The binder covers a surface of an SMI1/KNR4 family protein from Bacteroidales where aromatic side chains from loops, a helix and a strand lie among charged groups and the chain's N-terminus. The binder is a 64-residue miniprotein with three helices. Every structure and binding outcome here comes from computation, not measurement.

Target: MHSKIFQIAKEPVNEGCYLQEDTLTQGDGSFYDYCTEIDDEERKKEIANLVKFILPKGMFELTSEDTIRYIGGIEQWKEKYVANIHKKAEALTVENMLVWGSIYYLKQAIENPLDTAYLFYLDGDGCQAFAEQSFAFMEFICSIEPGTTLYIGGVIDYHF

Starting design: GRKEEIERKYEELLRRYPNGRYTFLAYAVYKEYFEDGEIDEDDEEEVEEVLETIEKNLRKAENQ

Each variant is built on the working design, the best so far, and compared with it. Changes are always in the binder.

## Variant 1

Relative to the starting design, p.Leu25Tyr, p.Glu32Asp and p.Glu35Gln, all in helix 2, seem to disfavor complex formation in the model. Leu25 originally rests against target Phe31, Tyr158 and Phe160, while Glu32 meets target Met1 and Glu35 grazes target Tyr105. The variant has no reliable placement, so its contacts are unknown. Tyrosine may crowd the aromatic cluster, though any of the three could be responsible.

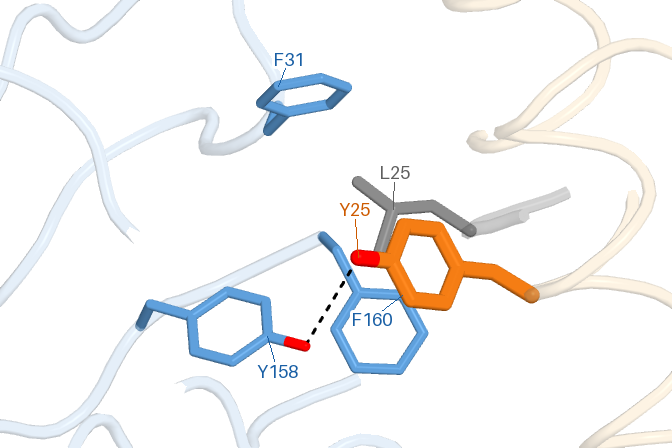
p.Leu25Tyr beside target Phe31, Tyr158 and Phe160, with old side chains gray, new ones orange and target residues blue. Only one of the repeated predictions is pictured each time, with dashes for its possible hydrogen bonds; the description keeps to bonds found in a majority of the models.

## Variant 2

If you make p.Glu11Phe in helix 1 with p.Arg21Trp and p.Tyr27Arg in helix 2, predicted binding goes down. Glu11 only brushes target Trp100 and Arg21 has no consistent partner, but Tyr27 lies against target Trp100, Tyr104 and Tyr105. Replacing that ring with a flexible, charged chain could explain why no convincing complex emerges.

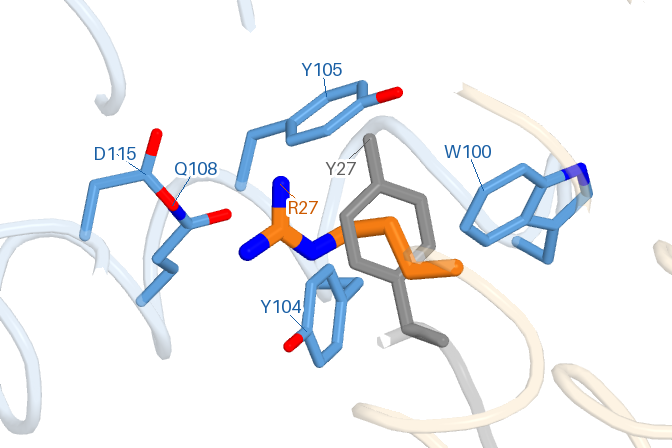
p.Tyr27Arg, overlaid on the earlier pose, near target Trp100, Tyr104 and Tyr105.

## Variant 3

The predicted affinity conferred by p.Asn19Glu exceeds that of the working design. This loop residue makes no lasting target contact before or after, so the cause is unclear. Elsewhere, binder Lys31 settles against target Asp115 and binder Lys60 gains a hydrogen bond to the target's Ser30 backbone, while some packing on target Phe31 and Tyr158 is lost. Glu19 is carried forward.

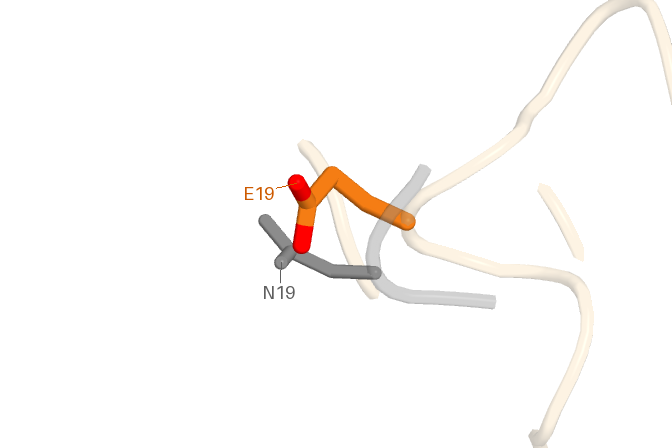
p.Asn19Glu, with no target residue near enough to draw.

## Variant 4

From what the model says, p.Val29Ala and p.Glu32Lys in helix 2, with p.Asn57Leu in helix 3, likely enhance binding. Positions 29 and 57 both let go of target Phe160. Ala29 and Lys32 keep contact with target Met1, and Lys32 adds a hydrogen bond to the target's His2 backbone. Binder Glu49 and Thr53 also reach Met1, suggesting that the N-terminus nestles better between the helices. All three are kept, with the credit shared.

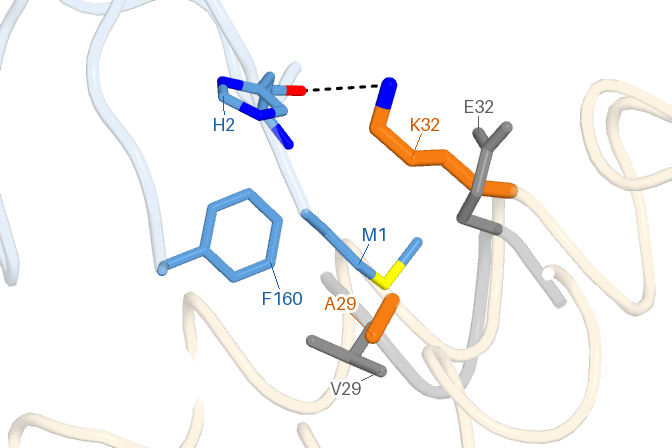
p.Val29Ala and p.Glu32Lys beside target Met1, His2 and Phe160.

## Variant 5

Once p.Glu11Pro, p.Gly20Asn and p.Lys32Arg are introduced, the modelled interaction weakens sharply, leaving no dependable pose. In the working design, Glu11 leans on target Trp100, loop residue Gly20 skims target Lys107, and Lys32 holds the target's N-terminus. Proline may disrupt helix 1, and the loop may need glycine's flexibility, so arginine cannot be judged separately.

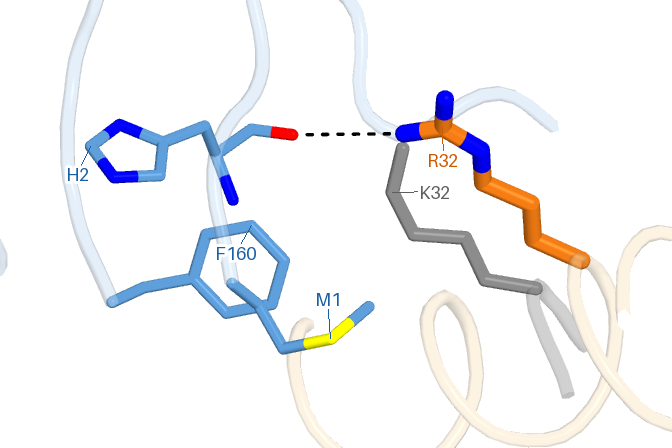
p.Lys32Arg near target Met1, His2 and Phe160.

## Variant 6

Relative to the working design, p.Leu14Ile, p.Phe24Met and p.Lys32Gln seem to strongly disfavor the modelled complex. Leu14, in helix 1, normally touches target Tyr104 and Tyr105, and Phe24, in helix 2, sits among target Phe31, Ala117, Leu119 and Gln133. The new contacts cannot be assigned. Methionine may fill that pocket less well than a flat ring, while glutamine removes the charge beside the target's N-terminus.

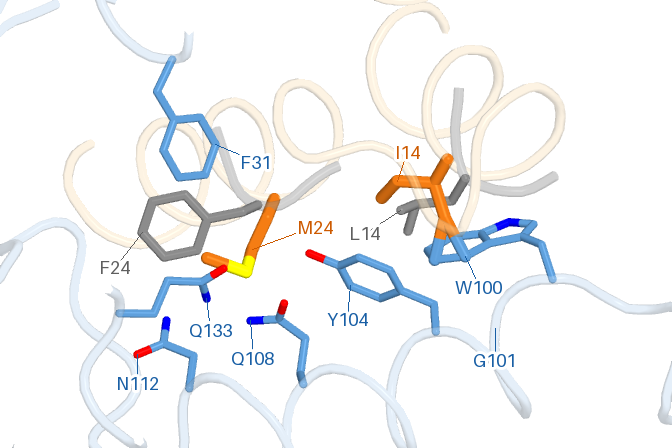
p.Phe24Met and p.Leu14Ile near target Phe31, Trp100, Tyr104 and Gln133.

## Variant 7

If you make p.Leu25Pro and p.Lys32Glu, computed binding falls steeply, and no trustworthy pose remains. Proline removes the leucine that meets three target aromatics and, lacking a backbone NH, probably distorts helix 2. Glutamate also gives up the lysine side chain that bonds to target His2.

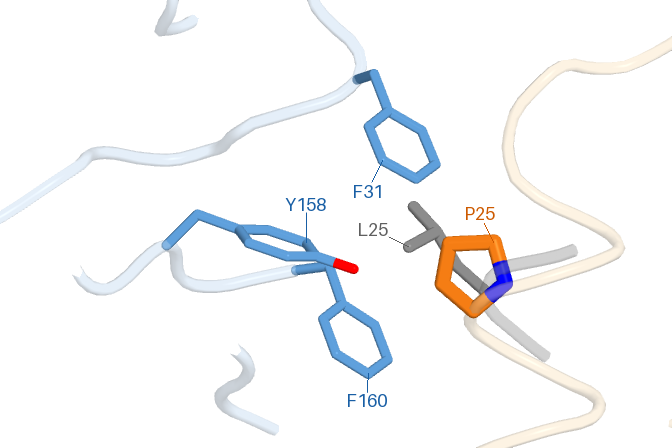
p.Leu25Pro beside target Phe31, Tyr158 and Phe160.

## Variant 8

The predicted affinity conferred by p.Pro18Lys trails far behind that of the working design. Pro18 only lightly touches target Ile103 and Tyr104, yet without it the binder cannot be placed with confidence. Such slight contact hardly explains this; proline's rigidity may shape the loop leading into helix 2.

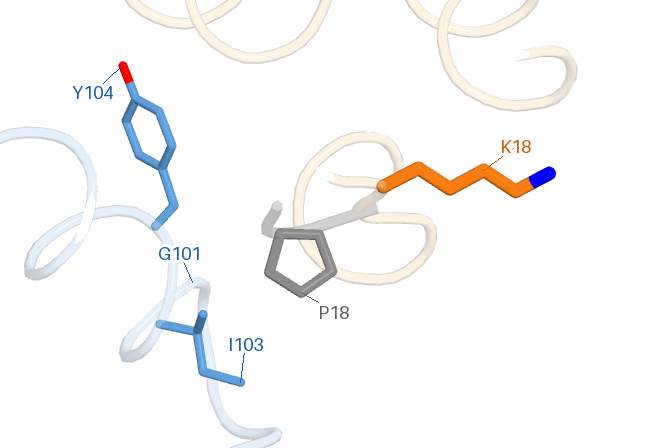
p.Pro18Lys, overlaid on the earlier pose, near target Gly101, Ile103 and Tyr104.

## Variant 9

From what the model says, p.Tyr10Phe, p.Leu25Pro and p.Thr53Val likely diminish binding greatly. The first removes helix 1's hydrogen bond to target Tyr105, and the last strips a hydroxyl from helix 3 beside target Met1 and Phe160. The pose becomes uncertain, but the mid-helix proline could account for that alone.

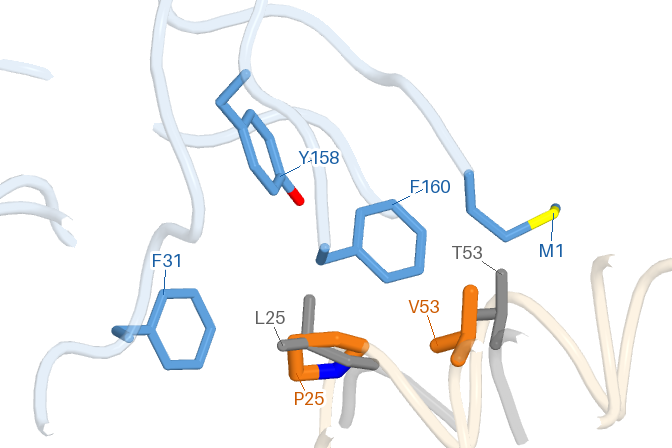
p.Leu25Pro and p.Thr53Val near target Met1, Phe31, Tyr158 and Phe160.

## Variant 10

Once p.Phe24Leu and p.Thr53Ile are introduced, the predicted interaction weakens greatly, with no credible docking. Both new residues are hydrophobic, so greasiness alone appears insufficient. Leucine may underfill the pocket around target Leu119, or isoleucine may crowd target Met1 and Phe160.

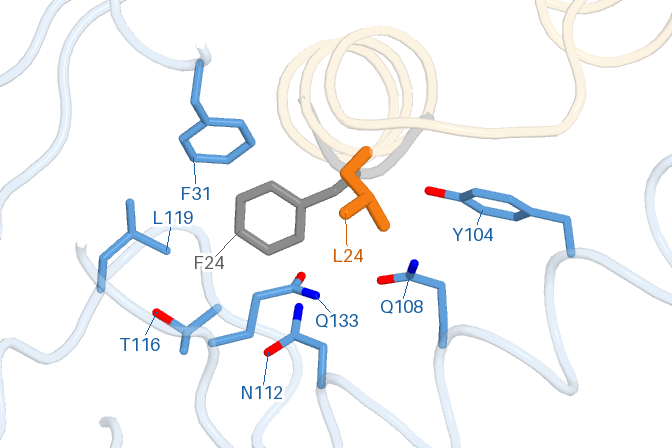
p.Phe24Leu near target Phe31, Asn112, Leu119 and Gln133.

## Variant 11

Relative to the working design, p.Glu11Tyr and p.Lys60His seem to strongly disfavor association in the model, which finds no secure pose. Tyrosine adds bulk beside target Trp100. In helix 3, Lys60 forms a salt bridge with target Asp33 and bonds to the target's Ser30 backbone; histidine, shorter and mostly neutral, is unlikely to do both.

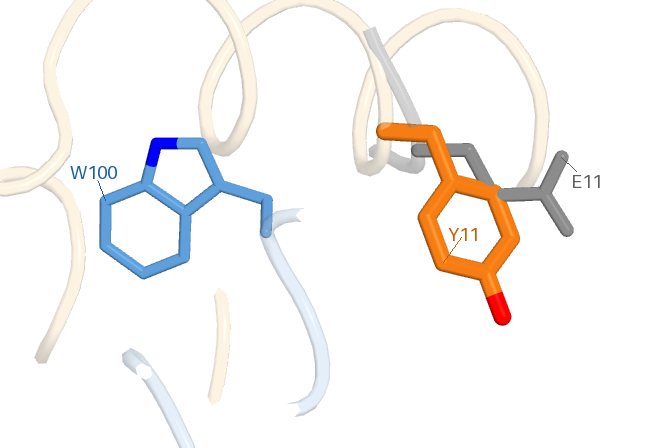
p.Glu11Tyr beside target Trp100.

## Variant 12

If you make p.Leu14Met and p.Thr23Ser, predicted binding goes up. Met14 keeps contact with target Tyr104 but releases Tyr105. Ser23, in helix 2, also stays against Tyr104 and gains a hydrogen bond to target Lys107, perhaps because its hydroxyl turns more freely without threonine's methyl. Binder Tyr22 now reaches target Phe31 too. Both changes join the working design, though their contributions cannot be separated.

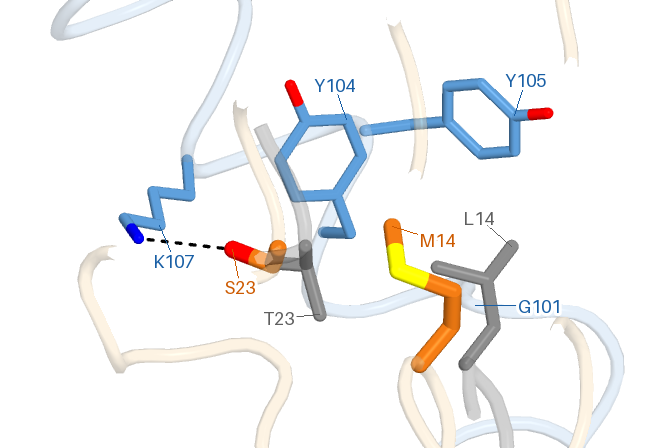
p.Leu14Met and p.Thr23Ser near target Tyr104, Tyr105 and Lys107.

## Variant 13

The computed affinity conferred by p.Glu35Leu exceeds that of the working design. Neither side chain consistently touches the target, although binder Tyr30 now meets target Trp100 and binder Lys60 leaves target Gly29. Any benefit is presumably indirect, possibly through a steadier helix 2. Leu35 is retained.

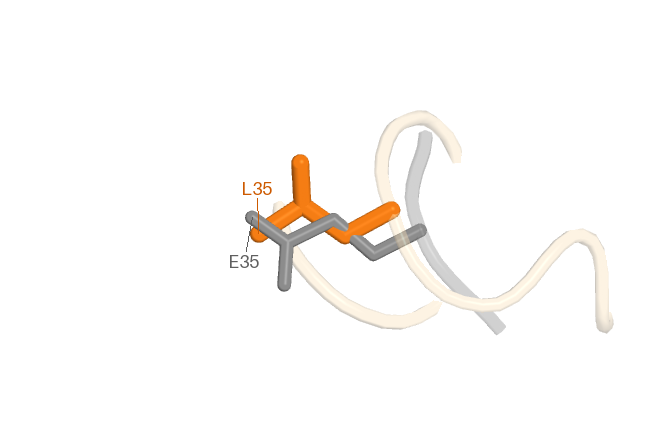
p.Glu35Leu, with no target residue within drawing range.

## Variant 14

From what the model says, p.Ser23Trp likely diminishes binding severely. Serine fits against target Tyr104 while hydrogen bonding to target Lys107. Tryptophan yields no believable pose, suggesting there is too little room for its double ring.

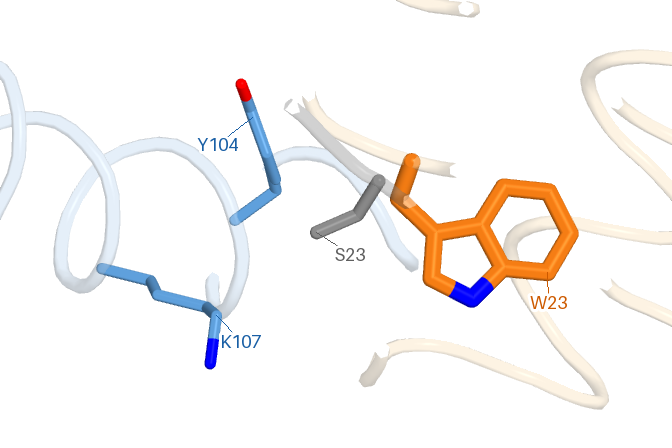
p.Ser23Trp beside target Tyr104 and Lys107.

## Variant 15

Once p.Ser23Lys is introduced, the modelled interaction weakens drastically, and the placement is again unreliable. Lysine replaces the hydroxyl with a long, positive chain next to target Lys107. Repulsion may contribute, but size would explain both this result and tryptophan's.

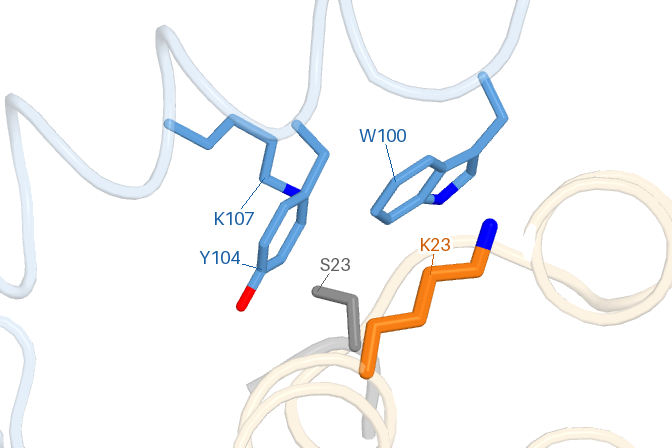
p.Ser23Lys near target Trp100, Tyr104 and Lys107.

## Variant 16

Relative to the working design, p.Arg21Gln, p.Phe24Trp and p.Ile39Thr seem to strongly disfavor the predicted complex. Gln21 preserves contact with target Phe31, while loop residue 39 loses a faint touch on target Met1. Trp24 stays in the pocket, trading target Asn112 for Tyr104. Meanwhile, binder Tyr22, Leu25 and Tyr30 lose contact with target Phe31, Tyr158 and Trp100, respectively. The larger ring may be wedging the surfaces apart.

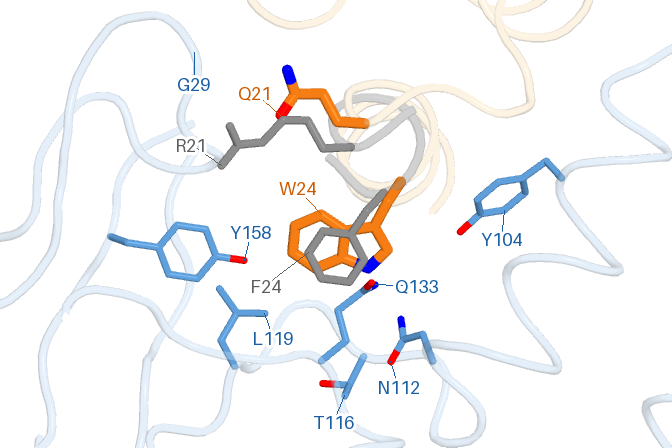
p.Phe24Trp and p.Arg21Gln near target Tyr104, Asn112, Leu119, Gln133 and Tyr158.

## What this target wants

The best design is variant 13, which carries p.Leu14Met, p.Asn19Glu, p.Thr23Ser, p.Val29Ala, p.Glu32Lys, p.Glu35Leu and p.Asn57Leu. It is predicted to bind far better than the start, with a confidently modelled interface.

Final design: GRKEEIERKYEELMRRYPEGRYSFLAYAAYKKYFLDGEIDEDDEEEVEEVLETIEKLLRKAENQ

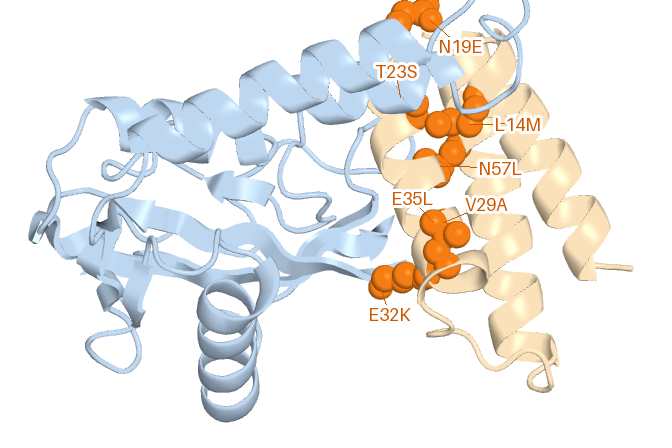
The final complex, with the target pale blue, the binder pale orange and side chains differing from the start as orange spheres.

The predictions favor an intact helix 2 with closely fitted hydrophobic residues: Phe24 in the pocket by target Leu119, Leu25 against target Phe31, Tyr158 and Phe160, and Tyr27 against target Tyr104 and Tyr105. Position 23 appears to need a small side chain, with serine bonding to target Lys107, and the preceding loop does best with Pro18.

At the edges, the favored design surrounds target Met1 with Ala29, Lys32, Glu49 and Thr53, lays Met14 on target Tyr104, and offers Lys56 and Lys60 to target Asp33. Glu19 and Leu35 help for less obvious reasons.

The predictions argue against bulk at 23, prolines within helices, and either enlarging or trimming Phe24. The evidence is clearest for positions 18, 19, 23 and 35, which were changed alone; elsewhere it rests on combined changes and modelled contacts.